# Varying a nanobody against a cupin domain protein

The surface this nanobody covers is a patch of strands, loops and a little helix, where acidic side chains lie among aromatic and aliphatic ones. It belongs to an (S)-ureidoglycine aminohydrolase cupin domain-containing protein. All structures and binding effects described here are computed, and none has been tested by experiment.

Target sequence: MSGEQAGGQADALRLVAGALTDAPGLALEHEPVAADQVVAGAPTTGYLALDESDAGEIGVWEMSVGAMRDVEVDEVFVVLAGDATVEFESPALAPIELRPGSVVRLEAGMQTVWTVREALRKVFISR

Starting nanobody: QVQLVETGGGLVQPGGSLRLSCTASGILFSSYSMYWVRQAPGKGLEWLSGINGSGGSTSYARSVKGRFTISRDNAKNTLYLQMNSLQPDDTAVYFCVKVTIYSQHRLVEYYWGQGTQVTVSS

Backbone model:
């Protein structure tokens, strides 16, 4: 494919207008967190893109019990399930406590530590 | 603002040694894996070595294994490449590279330094 296609093909993944997606019920395949990003335990993450377009990405993300370090992109997310703390190593911000219904905005380049006590699932919209 | 500055390059005779340094600023250095990559005159990019954020895991290309040693000093925000038994084929611009992993989006990005010239000749 020539350079007009990013991570998707010509058949970019799109949510169907007017159709329902049951985000809590989606099955996500998990992968281990890379060893150099693990902070505690043996966490795994699941990821599923739902919509990819020029406007950005909508997806579902999940993390099992444990802690990991990560670098963020611009996004807004809504927590569907779980119990977790996000600490900000850069910039220096107060930790936030996540629970179902939490709505959070992250900025690209934030460096975070995610500590999950009950498996965390979120819907995200990133640009 | 992220900045990677390589130093320690120069002219060296065959069989000699050099130690390259890469000083990082504007990042939490210990959070990132780092690579050394070189580009010989008229050639493509050649990955040489990598090291994880803590320094506990290293890897090497076959062409340099046993001669080059990657290390880091996280207290000084500095990455090193010790190069021994240098030969004319090692002549290249050497770059340090910061590796950013975005675990929540299955993405990896690379940030490159300016490079430092190493010339191995009589």
């Amino acid at each position: 494919m020539s350079g007009e296609q990013a991570g998707g093909q010509a058949d970019a993944l799109r949510l169907v207008a007017g159709a329902l997606t049951d985000a809590p019920g989606l099955a996500l395949e998990h992968e281990p967190v890379a060893a150099d990003q693990v902070v505690a335990g043996a966490p795994t993450t699941g990821y599923l893109a739902l919509d990819e377009s020029d406007a950005g990405e909508i997806g579902v993300w999940e993390m099992s019990v444990g802690a990991m370090r990560d670098v963020e992109v611009d996004e807004v997310f809504v927590v569907l399930a779980g119990d977790a703390t996000v600490e900000f190593e850069s910039p220096a911000l107060a930790p936030i406590e996540l629970r179902p219904g939490s709505v959070v905005r992250l900025e690209a380049g934030m460096q975070t530590v995610w500590t999950v006590r009950e498996a965390l699932r979120k819907v995200f919209i990133s640009r | 603002q992220v900045q990677l500055v390589e130093t320690g390059g120069g002219l060296v005779q065959p069989g000699g040694s050099l130690r390259l340094s890469c000083t990082a600023s504007g990042i939490l250095f210990s959070s990132y894996s780092m690579y050394w990559v070189r580009q010989a005159p008229g050639k493509g990019l050649e990955w040489l070595s990598g090291i994880n954020g803590s320094g506990g895991s290293t890897s090497y290309a076959r062409s340099v294994k046993g001669r080059f040693t990657i290390s880091r000093d996280n207290a000084k925000n500095t990455l090193y490449l010790q190069m021994n038994s240098l030969q004319p084929d090692d002549t290249a611009v050497y770059f340090c590279v910061k590796v950013t992993i975005y675990s929540q989006h299955r993405l990896v990005e690379y940030y490159w330094g300016q490079g430092t010239q190493v010339t191995v000749s009589s």

Numbering is sequential along each chain and follows no antibody scheme. Each round makes one mutation in the binder and compares the variant with the parent, the best design so far.

## Round 1: Binder Leu28

With glutamine in place of Leu28, the predicted result for binding is parity with the parent. This CDR1 leucine rests against target Glu89, whereas glutamine only grazes Glu89 and Gln111. The leucine's packing therefore seems to contribute little, and the starting design remains the parent.

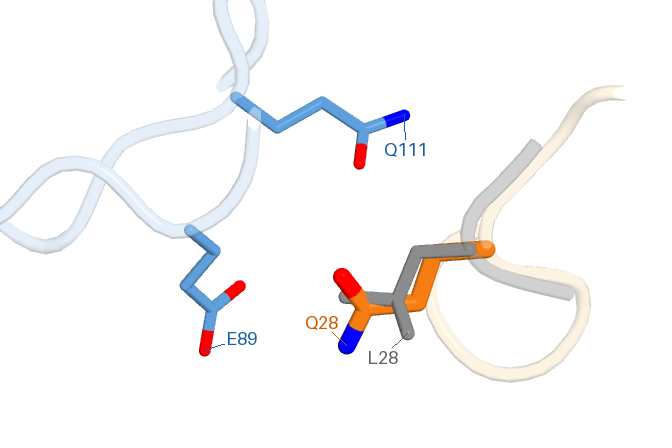
Glutamine (orange) in place of Leu28 (gray), with target Glu89 and Gln111 in blue. In every panel, a dashed line is a polar contact in that particular model; a bond that most other predictions lack is treated as absent in the text.

## Round 2: Binder Gln104

Tyrosine in place of Gln104 is predicted to loosen the binder's hold. In the parent, this CDR3 glutamine lies against target Trp61 and Trp114 and hydrogen-bonds to Asp70, Glu72 and Lys122. The variant cannot be placed reliably, but a bulky ring is probably a poor substitute for an amide that both donates and accepts hydrogen bonds. Glutamine stays.

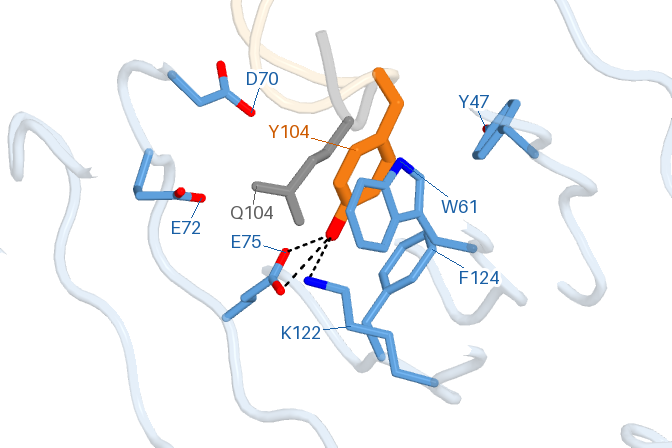
Tyrosine in place of Gln104, with target Trp61, Asp70, Glu72 and Lys122.

## Round 3: Binder Ser103

Calculations indicate that lysine in place of Ser103 disfavors complex formation. The CDR3 serine hydrogen-bonds to target Gln37, touches Met68 and makes a backbone hydrogen bond to Asp70. Lysine's position is uncertain; its long, charged side chain may be hard to accommodate despite the acids nearby. The parent is unchanged.

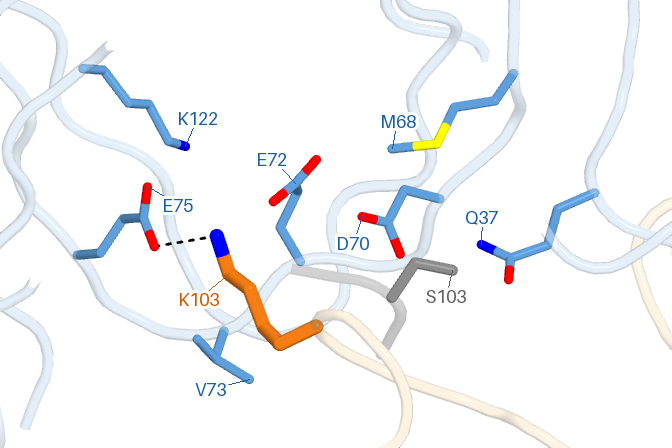
Lysine in place of Ser103, with target Gln37, Met68, Asp70 and Glu72.

## Round 4: Binder Leu28

For threonine in place of Leu28, modeled binding is about level with the parent's. The shorter side chain gives up the contact with target Glu89 and merely brushes Gln111. As with glutamine, a neutral polar residue appears acceptable here but offers no advantage, so leucine is kept.

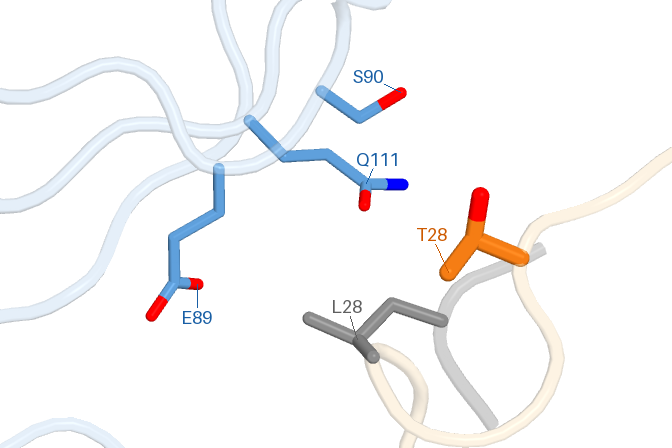
Threonine in place of Leu28, with target Glu89, Ser90 and Gln111.

## Round 5: Binder Leu28

Aspartate in place of Leu28 leaves the predicted hold looser. No dependable structure emerges for this variant. Since glutamine and threonine give up the packing against target Glu89 at no evident cost, the likelier problem is repulsion between that glutamate and the new negative charge. Leucine again stays.

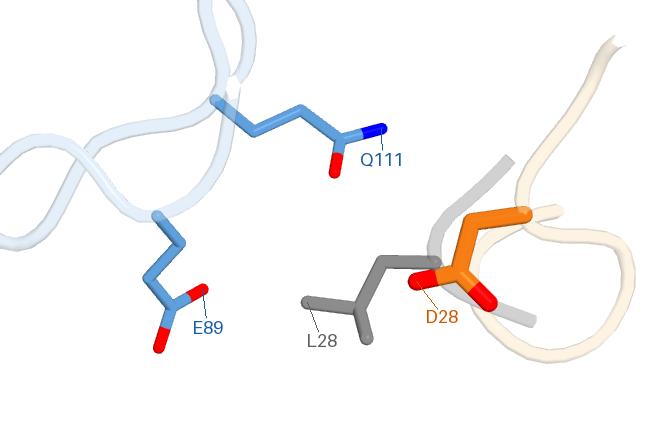
Aspartate in place of Leu28, with target Glu89 and Gln111.

## Round 6: Binder Ile101

Glutamate in place of Ile101 is calculated to disfavor the complex. The isoleucine, in CDR3, leans on target Gln37, while the glutamate's contacts are unresolved. Trading a hydrophobic side chain for a carboxylate may be costly beside an already acidic surface. The mutation is dropped.

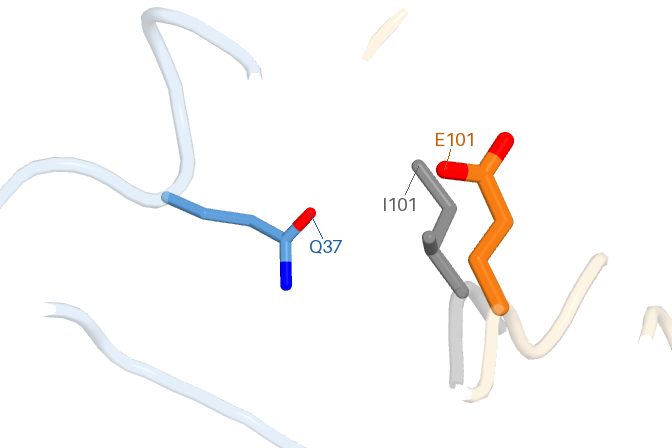
Glutamate in place of Ile101, with target Gln37.

## Round 7: Binder Ile101

With valine in place of Ile101, predicted binding roughly matches the parent's. The model leaves open whether valine keeps the contact with target Gln37. It does preserve the branched, uncharged character that glutamate lacks, which may be enough here. The parent retains isoleucine.

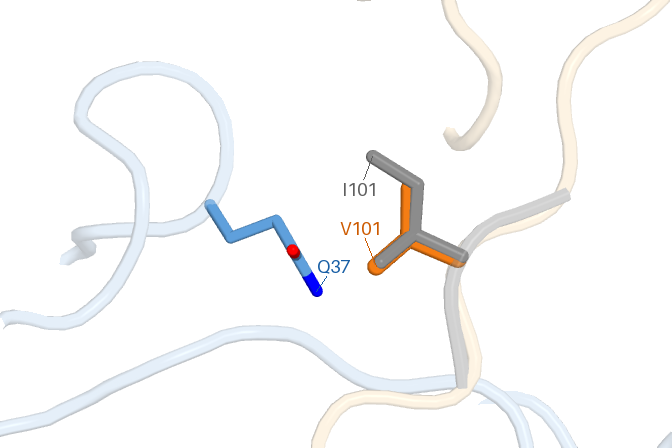
Valine in place of Ile101, with target Gln37.

## Round 8: Binder Ser31

Tryptophan in place of Ser31 tightens the modeled hold on the target. The small CDR1 serine scarcely reaches target Arg69, Glu89 and Gln111, whereas tryptophan settles against them. Long polar side chains also offer carbon surface, and the broad indole ring plausibly gains by covering it. This variant becomes the parent.

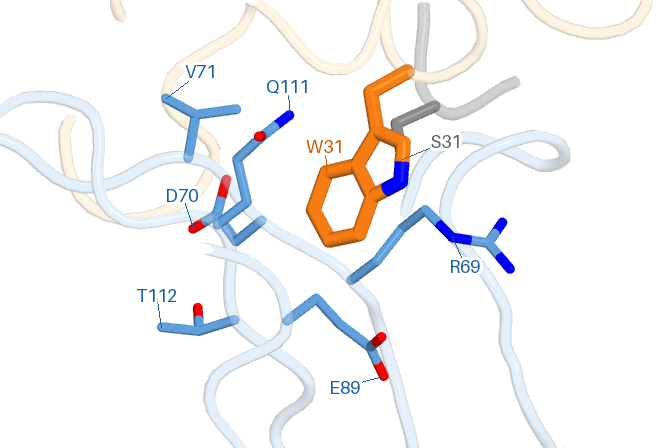
Tryptophan in place of Ser31, with target Arg69, Glu89 and Gln111.

## Round 9: Binder Tyr102

Calculations indicate that tryptophan in place of Tyr102 strongly disfavors complex formation. The CDR3 tyrosine lies along target Val71, Glu72 and Val73. Without a trustworthy arrangement for the variant, the cause is unclear, though the larger ring system may not fit this stretch. Tyrosine is kept.

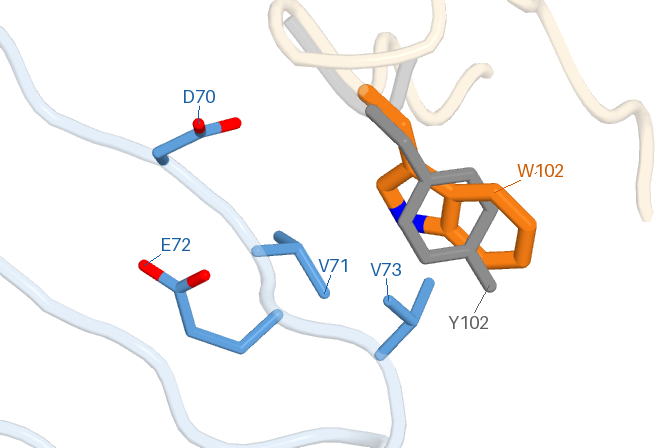
Tryptophan in place of Tyr102, with target Val71, Glu72 and Val73.

## Round 10: Binder Ser103

For isoleucine in place of Ser103, the predicted result is a large gain in binding over the parent. Serine's hydrogen bond to target Gln37 disappears, but isoleucine nestles among Val33, Gln37, Met68 and Asp70 and keeps the backbone bond to Asp70. Elsewhere, binder His105 loses a hydrogen bond to target Glu57, and binder Arg106 loses one to target Thr45.

Filling a partly hydrophobic recess apparently outweighs these losses, a reading that also fits the poor result with charged lysine. The new parent carries Trp31 and Ile103.

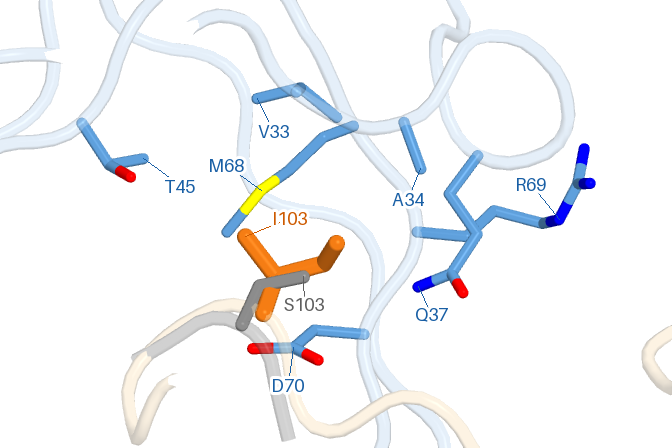
Isoleucine in place of Ser103, with target Val33, Gln37, Met68 and Asp70.

## Round 11: Binder Tyr32

Phenylalanine in place of Tyr32 leaves the predicted hold tighter. The CDR1 tyrosine contacts target Val71 and hydrogen-bonds to Gln111; phenylalanine, lacking the hydroxyl, packs against both. A polar group must shed water to enter an interface, and this hydrogen bond may not repay that cost. Phe32 joins Trp31 and Ile103 in the parent.

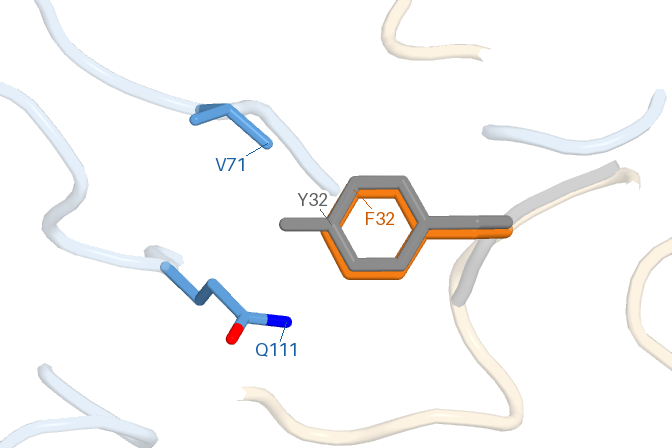
Phenylalanine in place of Tyr32, with target Val71 and Gln111.

## Round 12: Binder Arg106

Methionine in place of Arg106 makes complex formation less favorable in the calculations. The CDR3 arginine forms a salt bridge with target Glu31, hydrogen-bonds to the backbone of Glu29 and Thr45, and rests on Tyr47. Methionine keeps only the Tyr47 contact. Binder Ile103 gains a contact with target Thr45, but this seems too little to replace the polar interactions. Arginine stays.

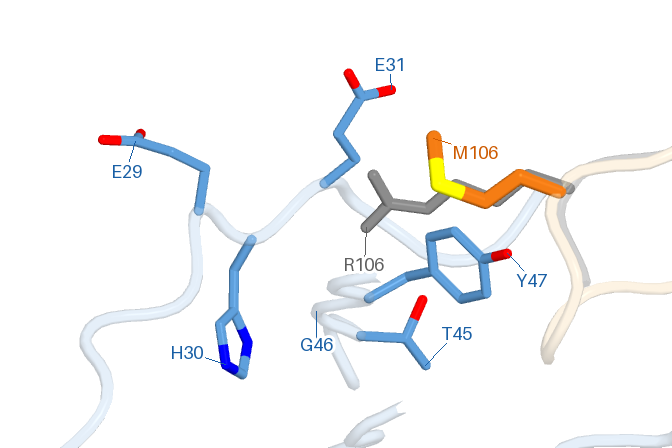
Methionine in place of Arg106, with target Glu29, Glu31, Thr45 and Tyr47.

## Round 13: Binder Trp31

With histidine in place of Trp31, computed binding shows a loss relative to the parent. In the current parent, tryptophan covers target Thr112 and Val113 as well as Arg69, Glu89 and Gln111. Histidine only skims the latter group, and binder Leu28 loses its backbone hydrogen bond to target Gln111. The smaller ring seems unable to span the patch, and tryptophan is retained.

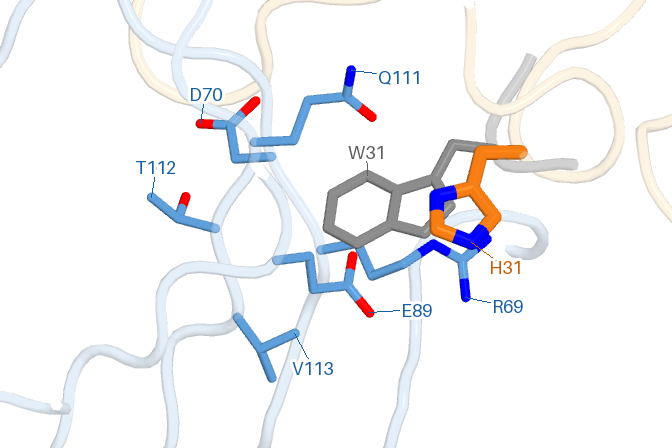
Histidine in place of Trp31, with target Arg69, Glu89, Gln111, Thr112 and Val113.

## Round 14: Binder Phe32

Glutamine in place of Phe32 is predicted to leave the hold far looser. Phenylalanine sits against target Val71 and Gln111, while glutamine makes no lasting contact with the target. Binder Leu28 also loses its packing with target Ser90, as does binder Trp31 with target Thr112. The ring may thus support neighboring CDR1 residues besides making its own contacts. Phenylalanine stays.

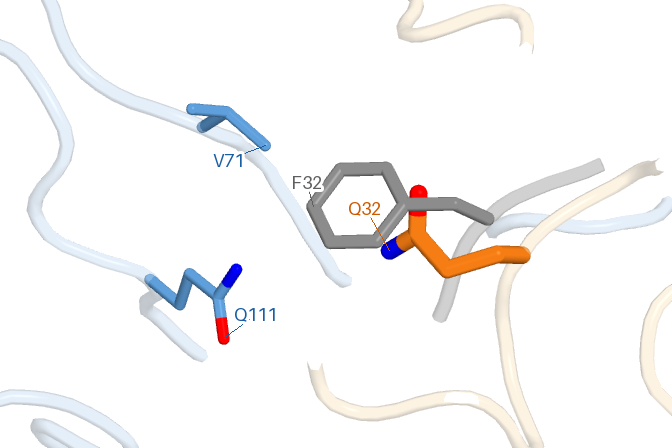
Glutamine in place of Phe32, with target Val71 and Gln111.

## Round 15: Binder Trp31

Calculations indicate that glutamate in place of Trp31 strongly disfavors the complex. The variant's geometry is too uncertain to assign contacts. It probably both forfeits the indole's broad packing and brings a negative charge near target Glu89, which would explain a larger penalty than histidine's. The parent is unchanged.

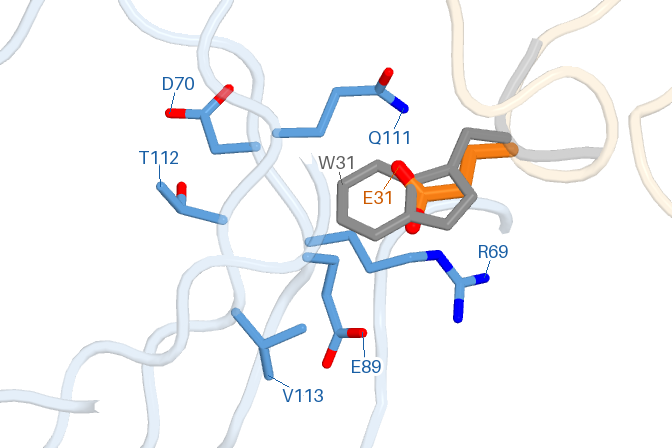
Glutamate in place of Trp31, laid onto the parent's pose, with target Arg69, Glu89 and Gln111.

## Round 16: Binder Gln104

For leucine in place of Gln104, the predicted result is a large loss of binding. Leucine keeps the backbone hydrogen bond to target Asp70 and contacts Trp61, Lys122 and Phe124, but cannot make glutamine's side-chain bonds to Asp70, Glu72 and Lys122, and no longer lies against Trp114. Binder Ile101 also loses its backbone bond to target Gln37, and binder Ile103 its contact with target Val33.

Together with the tyrosine result, this suggests that the site needs a compact hydrogen-bonding group despite its aromatic lining. Glutamine is kept.

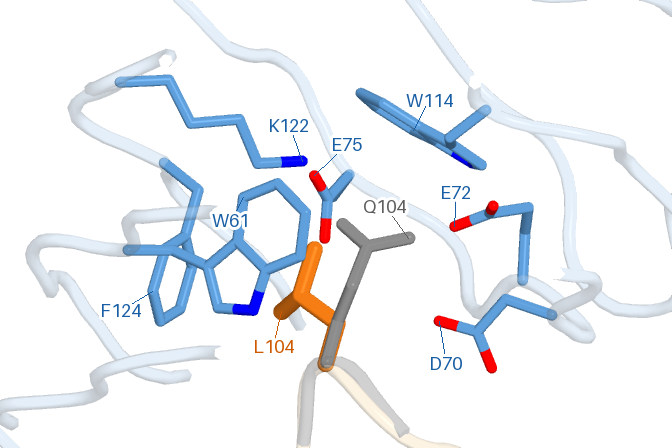
Leucine in place of Gln104, with target Trp61, Asp70, Glu72, Lys122 and Phe124.

## Round 17: Binder His105

Valine in place of His105 loosens the modeled hold. The CDR3 histidine touches target Val73 and Phe124 and hydrogen-bonds to Glu75. Valine retains only the Val73 contact, presumably because it has neither the reach nor the polar ring. Histidine stays.

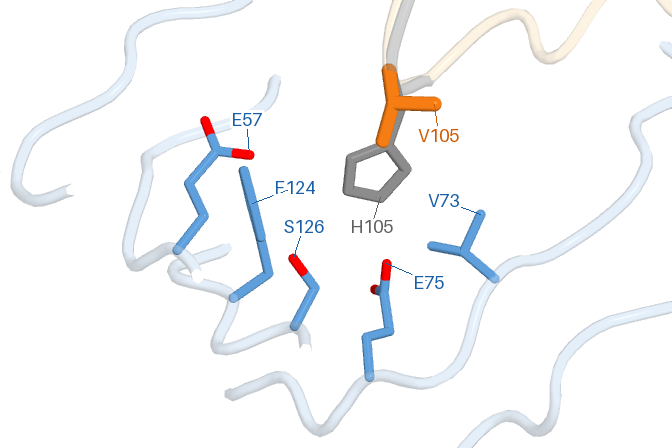
Valine in place of His105, with target Val73, Glu75 and Phe124.

## The resulting design and what the target wants

The best design has tryptophan in place of Ser31, phenylalanine in place of Tyr32 and isoleucine in place of Ser103. It is predicted to bind far better than the starting nanobody, and its interface is modeled with confidence.

Final nanobody: QVQLVETGGGLVQPGGSLRLSCTASGILFSWFSMYWVRQAPGKGLEWLSGINGSGGSTSYARSVKGRFTISRDNAKNTLYLQMNSLQPDDTAVYFCVKVTIYIQHRLVEYYWGQGTQVTVSS

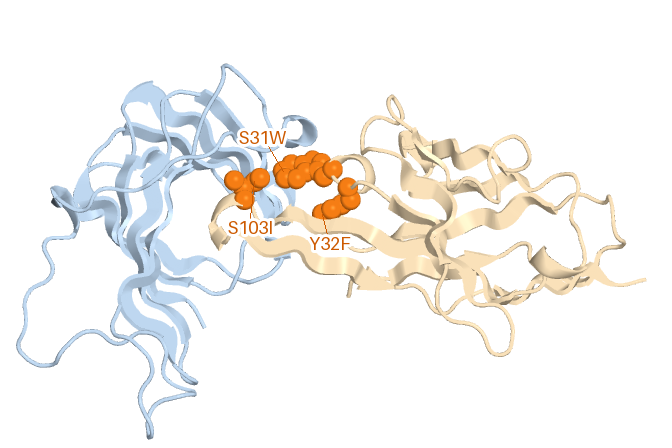
The final complex, with the target pale blue, the binder pale orange and the side chains of binder Trp31, Phe32 and Ile103 as orange spheres.

In CDR1, the predictions favor broad aromatic packing: tryptophan at position 31 over the patch around target Arg69, Glu89 and Gln111, and phenylalanine at 32 against target Val71 and Gln111. Binder position 28 is more permissive, accepting leucine, glutamine or threonine in the starting design.

In CDR3, they favor a branched hydrophobic residue at 101, tyrosine at 102 along target Val71 to Val73, and isoleucine at 103 beside target Val33 and Met68. The preference then turns polar. Binder Gln104 supplies an amide for target Asp70, Glu72 and Lys122, binder His105 a hydrogen-bonding ring for target Glu75, and binder Arg106 a positive charge for target Glu31.

The predictions argue against acidic residues at binder positions 28, 31 and 101, smaller polar ones at 31 and 32, tryptophan at 102, lysine at 103 and tyrosine at 104. They favor added hydrophobic surface where it extends packing, but not where it replaces the polar side chains at 104 to 106.